# Side-chain swaps in a nanobody against a plasmid stabilization protein

The target is a plasmid stabilization protein from unclassified Euryarchaeota, possibly a single domain of it.

Target sequence: MARFAVVIHPRFPKELEAIKRAGRKDIAGRILPALRLLEQDPFQARPGLDIKPLAIAGGSVFRLRVGDYRILYEVDVASKKVFVTTLFHRGRGSRQ

Starting nanobody, numbered sequentially along the chain: EVQLVESGGGLVQAGGSLRLSCVASGISFKNNLVAWYRQPPGNERDWVATIDDKGKAYADSVKGRFTVSRDNAKNTLYLQMNSLEPEDTATYYCWDASKNIWGQGTLVTVSS

Structure prediction before any mutation:
């Protein structure tokens, strides 16, 4: 009830559709359930929630990992909101 | 080297008050997202409160009774705990998000 609200940036649905079109429906199906877990505690990793803070913006920006995809979100403590802004594929092919 | 050290835990009667401190070294708490967690005996570690440079947030179970604050000059995070209940008995931990580091904890026991 008085937990964090997850707010998804308008570009996110387009990025999620791109994952599905790339044949990764299994990954796409795991993203929204993972985002719901942020409502209770957006700070700590736990089973089903692979997150950690990034060393930027005082630790308010976090990375959620789902397979080879990364989702960036920022926690606004004052408003108790979690802003999900970016979804991207880790550039694994370019690093090989 | 980054270190967080909690203190101020102890035995307190139900209805009482206690103030916990967490002193940071090797990092500055200023502008950092920092939090208090607690681990009741035999249970998982639970979120209690978070503070950053813009505001504060609390778990429902402690809202109105606990206040998180910090003193940037002393590089210290505080948790003021009022109207303590036996269910508040736990080891309390300080956590800094920017370094993803924990203190060693301080034990709070609330007796009836």
């Amino acid at each position: 009830m008085a937990r964090f609200a997850v707010v998804i940036h308008p570009r996110f649905p387009k990025e999620l559709e791109a994952i599905k079109r790339a044949g990764r429906k299994d990954i796409a199906g795991r993203i929204l359930p993972a985002l719901r877990l942020l409502e209770q505690d957006p700070f700590q990793a736990r089973p089903g929630l692979d997150i950690k803070p990034l060393a930027i913006a005082g630790g308010s920006v976090f990375r959620l990992r789902v397979g080879d995809y990364r989702i960036l979100y920022e926690v606004d403590v004052a408003s108790k909101k979690v802003f999900v802004t970016t979804l991207f594929h880790r550039g694994r092919g370019s690093r090989q | 080297e980054v270190q967080l050290v909690e203190s101020g835990g102890g035995l307190v009667q139900a209805g009482g008050s206690l103030r916990l401190s967490c002193v940071a070294s090797g990092i500055s708490f200023k502008n950092n997202l920092v939090a208090w967690y607690r681990q009741p005996p035999g249970n998982e570690r639970d979120w209690v409160a978070t503070i950053d440079d813009k505001g504060k947030a609390y778990a429902d179970s402690v809202k109105g009774r606990f206040t998180v604050s910090r003193d940037n000059a002393k590089n210290t995070l505080y948790l003021q705990m009022n109207s303590l209940e036996p269910e508040d008995t736990a080891t309390y931990y300080c956590w800094d998000a920017s370094k993803n580091i924990w203190g060693q904890g301080t034990l709070v026991t609330v007796s009836s």

The structures here are computed models, so every effect on binding is a prediction rather than a measurement.

1. What does L33F do to the starting design, the first parent? The nanobody's Leu33, in CDR1, rests against target Phe43, Ser60 and Val77, and its backbone hydrogen-bonds to that of target Gly58. The swap is predicted to impair binding severely, and the model finds no reliable placement for the variant. A rigid aromatic ring probably cannot fit the space that leucine fills. Leu33 stays.

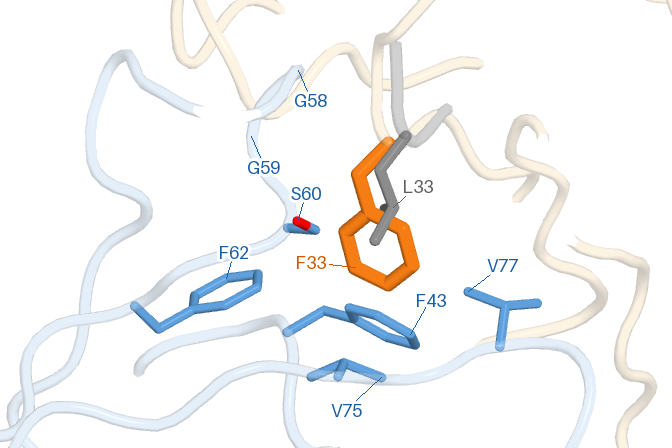
L33F laid onto the parent's pose near target Phe43, Gly58, Ser60 and Val77, with the old side chain gray, the new one orange and target residues blue. Throughout, dashed lines are the polar contacts of just the one model drawn; the discussion ignores those that don't recur across predictions.

2. How does K56T fare in CDR2, where the nanobody's Lys56 only grazes target Val77 and Ala78? It is predicted to be tolerated, without a gain, so the parent is unchanged. Threonine makes the same marginal contact, suggesting that lysine's length and charge contribute little here.

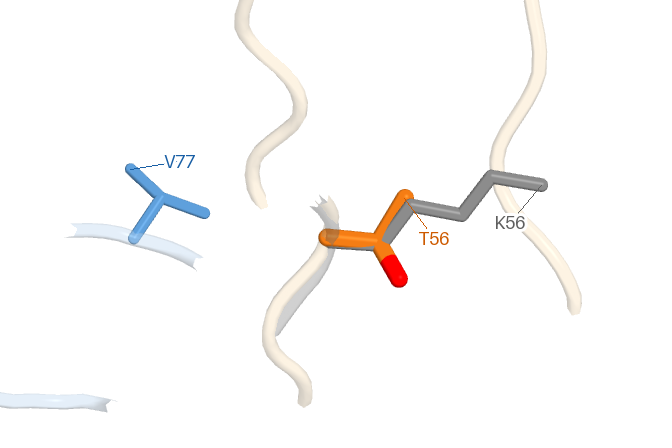
K56T beside target Val77.

3. The nanobody's Ala57, also in CDR2, lies against target Lys80. What follows from A57V? The variant is a poorer predicted binder and is set aside. Valine reaches target Phe4 and Val77 as well as Lys80, but the nanobody loses Thr50's contact with Val77 and Tyr58's backbone hydrogen bond to Lys80. The branched side chain may push its neighbors away, costing more than it adds.

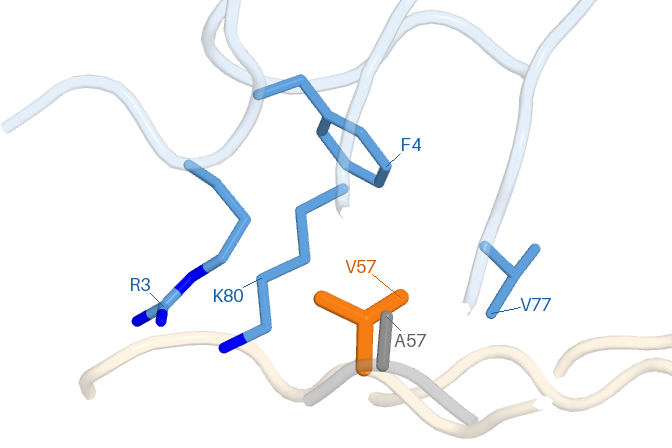
A57V among target Arg3, Phe4, Val77 and Lys80.

4. What happens with N32Y, given that Asn32 in CDR1 hardly reaches target Gly58? This swap is predicted to impair binding and is dropped. Tyrosine does settle against Gly58, so the contacts alone do not explain the decline. A glycine in a loop may offer too little surface to repay accommodating a large ring.

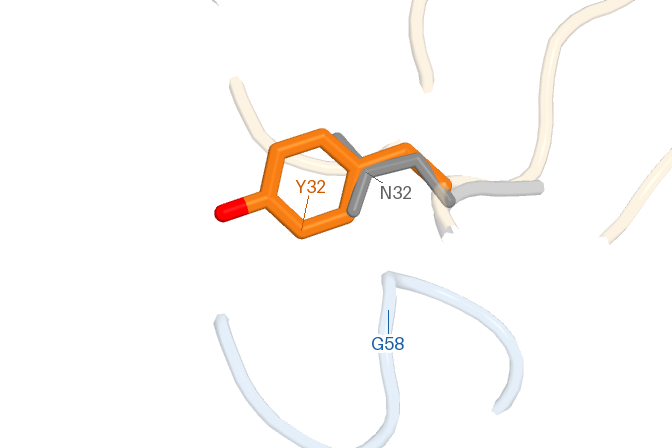
N32Y next to target Gly58.

5. In CDR3, Asn100 leans on target Pro53. Does N100D make a difference? Predicted binding is about the same, and the parent stands. Aspartate maintains the Pro53 contact, probably because it closely matches asparagine in size and shape, and its charge brings no evident benefit.

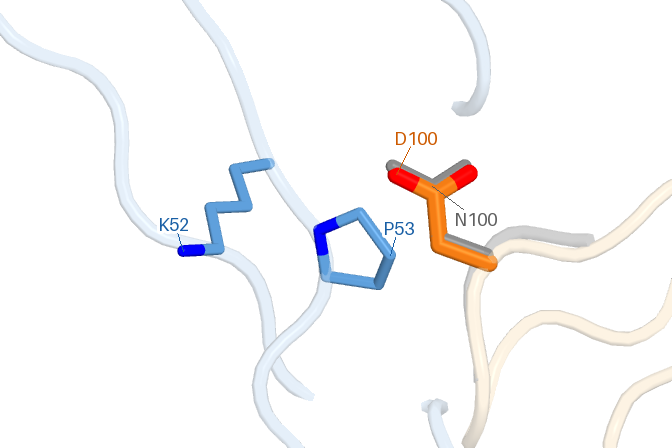
N100D with target Lys52 and Pro53.

6. How does N100M compare, replacing that same asparagine against target Pro53? It is predicted to be very damaging and is not kept. Methionine still touches Pro53, but contacts shift elsewhere. The nanobody's Trp47 gains a backbone hydrogen bond to target Arg3, Ala57 meets target Val77, and Asp60 forms a salt bridge with target Lys80. Meanwhile its Leu33 leaves target Ser60 and Val77, and Trp95 leaves target Phe62. The longer side chain may tilt the nanobody, trading central packing for peripheral contacts.

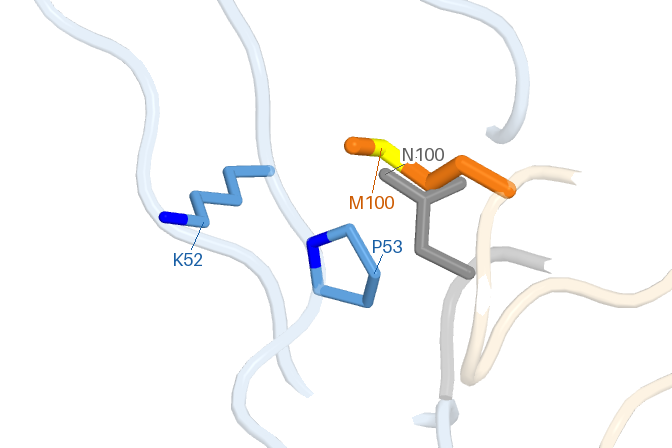
N100M with target Lys52 and Pro53.

7. Tyr58 in CDR2 hydrogen-bonds through its backbone to target Lys80. What is the effect of Y58I? The swap is predicted to be neutral, leaving the parent in place. Isoleucine preserves the bond, as expected for a main-chain interaction. The nanobody's Ala57 also meets target Val77 and its Asp60 pairs with Lys80, with no net advantage.

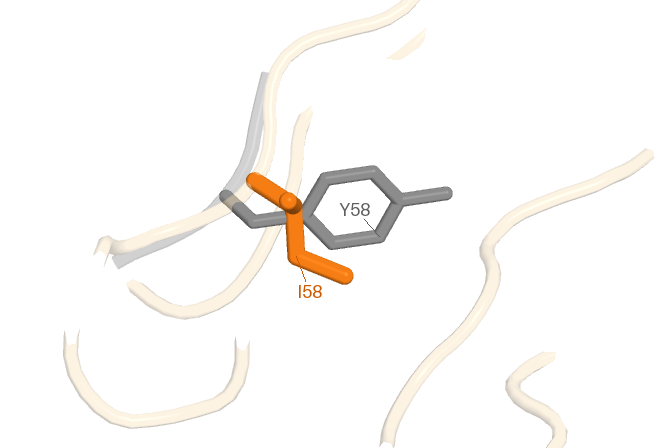
Close-up of Y58I, with no target residue near enough to be drawn.

8. What comes of D52N, where Asp52 in CDR2 sits against target Val77? It is predicted to improve binding, and this variant becomes the parent. Asparagine retains the Val77 contact, and the nanobody's Trp95 now also touches target Gln44. A charged carboxylate is costly to shield from water beside a nonpolar valine, so a neutral amide of similar shape probably suits this spot better.

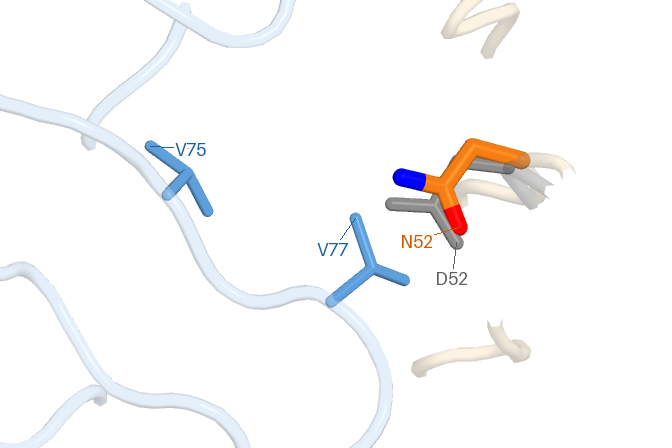
D52N near target Val75 and Val77.

9. With Asn52 in place, what does N32S do at the CDR1 asparagine that skims target Gly58? It is predicted to be tolerated but no better, and is not carried forward. Serine stays at the fringe of Gly58. The nanobody's Ser98 gains a hydrogen bond to the Gly58 backbone while its Trp95 loses target Pro53, changes that may offset each other.

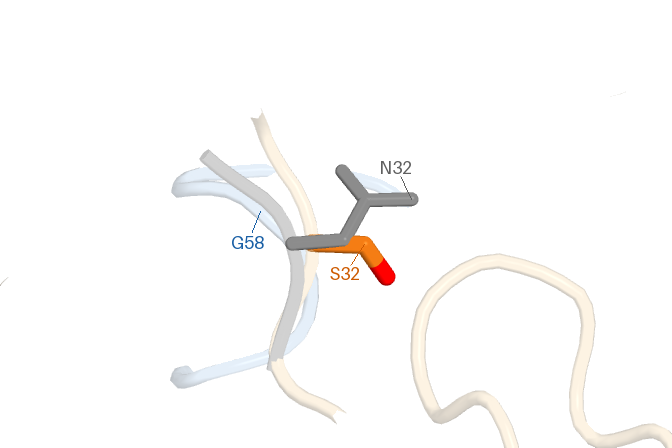
N32S next to target Gly58.

10. Thr50 in CDR2 nestles against target Phe43 and Val77. How does T50Y turn out? The variant is a far poorer predicted binder, with no dependable model of the complex. Although an aromatic ring can pair well with phenylalanine, this space probably has room only for something near threonine's size. Thr50 remains.

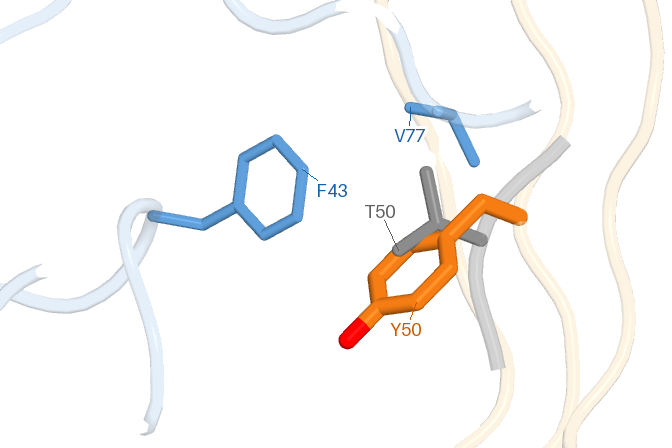
T50Y with target Phe43 and Val77.

11. What about L33W, at the CDR1 leucine that touches target Phe43, Ser60 and Val77 and shares a backbone bond with Gly58? It is predicted to impair binding sharply and is discarded. As with phenylalanine, no convincing bound arrangement emerges. Both results point to a snug site that cannot take an aromatic ring.

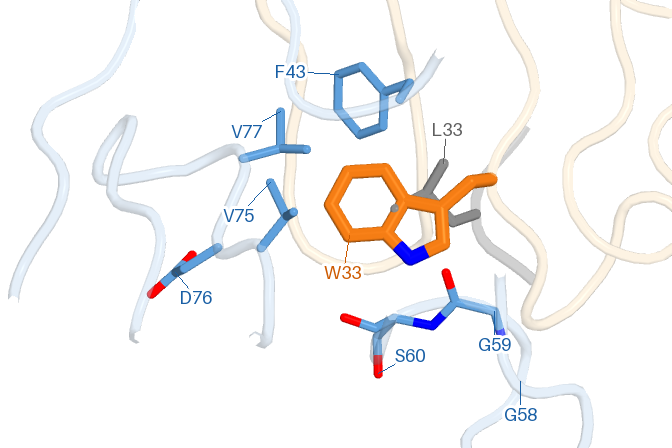
L33W amid target Phe43, Gly58, Gly59, Ser60 and Val77.

12. Gly55 in CDR2 makes only glancing contact with target Val77 and Ala78. What does G55A change? The swap is predicted to be highly damaging, and the model cannot place the variant with confidence. So faint a contact does not explain this. Glycine allows backbone angles that other residues resist, so the loop may need it to turn, or the added methyl may crowd the target's helix. Gly55 is retained.

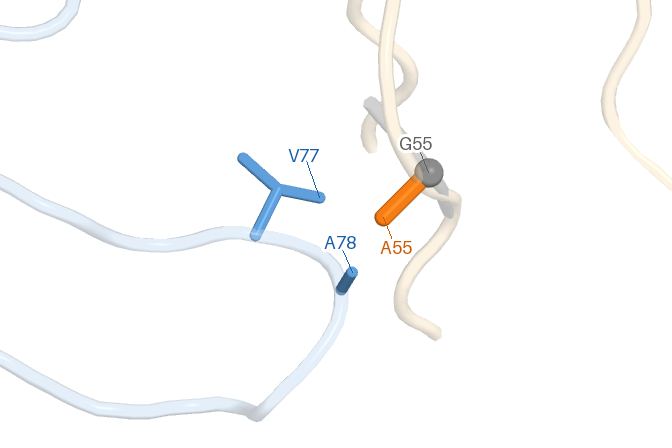
G55A laid onto the parent's pose beside target Val77 and Ala78.

13. What results from N32D, again at the CDR1 asparagine on the edge of target Gly58? This variant is a much poorer predicted binder and is left behind. Aspartate itself still only brushes Gly58. The nanobody's Asp46 and Asp60 form salt bridges with target Arg3 and Lys80 respectively, and Ala57 reaches target Val77. However, its Leu33 loses target Ser60 and Val77, and Trp95 loses target Pro53. A negative charge may unsettle CDR1. With serine tolerated and tyrosine unfavorable, the position seems to prefer small, uncharged side chains.

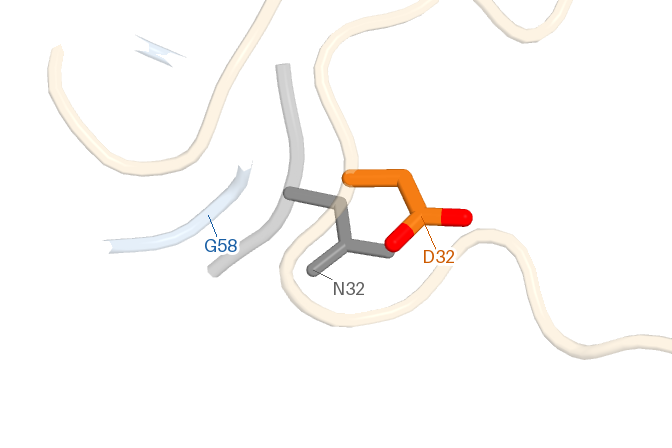
N32D next to target Gly58.

14. Val34 in CDR1 has no consistent contact with the target. Does V34S matter? It is predicted to be advantageous, and the new parent carries D52N/V34S. Serine makes no lasting target contact either. Elsewhere, the nanobody's Asp46 forms a salt bridge with target Arg3, Trp47 meets target Lys80 and Ala57 meets target Val77, while Trp95 gives up target Gln44 and Pro53. The effect is presumably indirect: a smaller residue beside Leu33 may let the binding face settle differently. Similar gains accompanied N32D, so they cannot be the whole explanation.

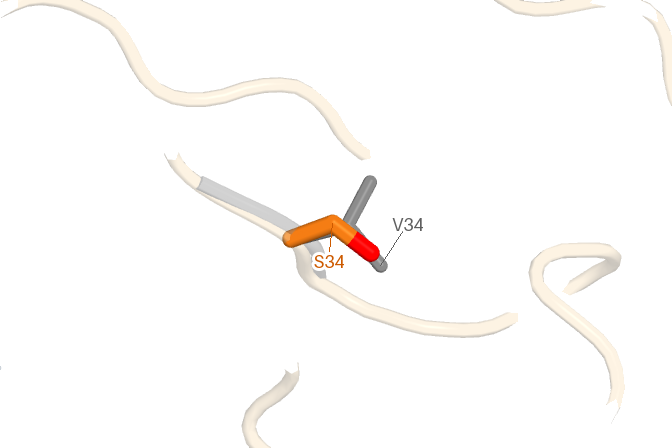
Close-up of V34S, with no target residue near enough to be drawn.

15. In CDR3, Ala97 fits against target Pro53 and Gly59. How does the variant with A97W behave? The swap is predicted to impair binding greatly, and no trustworthy complex is obtained. Where a methyl group already reaches the target, tryptophan's double ring probably holds the surfaces apart. Ala97 stays.

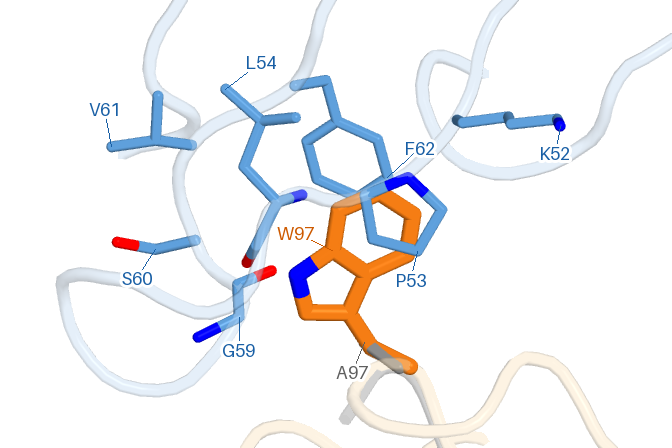
A97W laid onto the parent's pose among target Pro53, Gly59, Ser60 and Phe62.

16. What does K56T do in the D52N/V34S parent, whose Lys56 still just brushes target Val77 and Ala78? Once more it is predicted to be tolerated without benefit, and the parent is kept. Threonine's contact is equally faint, supporting the view that this side chain matters little to the interface.

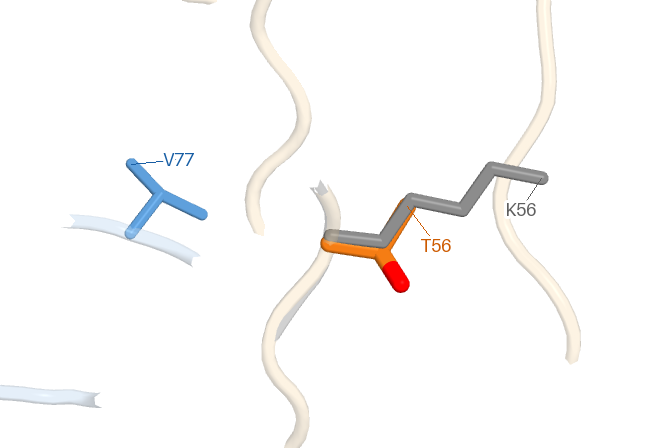
K56T beside target Val77 in the D52N/V34S background.

The best design overall carries D52N/V34S. It is a better predicted binder than the start, and its interface is modeled with confidence.

Final sequence: EVQLVESGGGLVQAGGSLRLSCVASGISFKNNLSAWYRQPPGNERDWVATINDKGKAYADSVKGRFTVSRDNAKNTLYLQMNSLEPEDTATYYCWDASKNIWGQGTLVTVSS

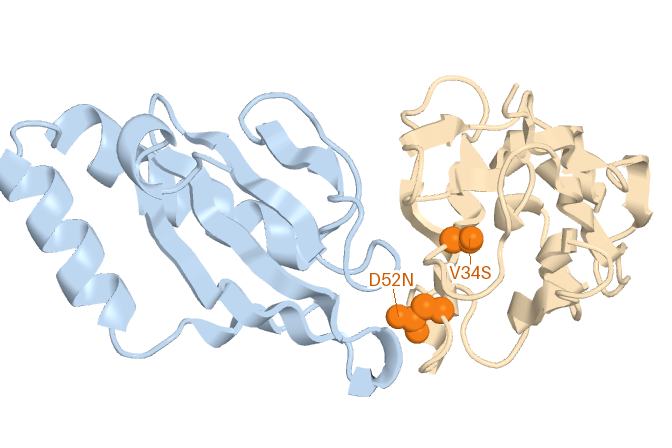
The final complex, with the target pale blue, the nanobody pale orange and the changed side chains, Ser34 and Asn52, as orange spheres.

The predictions favor a close fit around the target's nonpolar Phe43, Val77, Phe62 and Pro53. The nanobody's Leu33, Trp47, Thr50 and Trp95 cover Phe43, with Trp95 also reaching Phe62. Its Thr50, Asn52 and Ala57 meet Val77, and Ala97 and Asn100 meet Pro53. Polar links complete the interface: the backbones of its Leu33 and Tyr58 bond to target Gly58 and Lys80, Tyr37 bonds to target Asp41, and Asp46 and Asp60 pair with target Arg3 and Lys80. The nanobody's Tyr37, Asp46, Trp47, Asp60 and Trp95 were never swapped, so their importance is inferred from contacts alone.

On the nanobody, the predictions favor leucine at 33, compact residues at 50, 57 and 97, glycine at 55, a neutral amide at 52 and serine at 34. Position 32 suits a small, uncharged residue and 100 a short polar one, while 56 and 58 allow some freedom. They weigh against aromatic rings at 32, 33, 50 and 97, valine at 57, methionine at 100 and negative charge at 32, and against gaining peripheral salt bridges at the expense of central packing.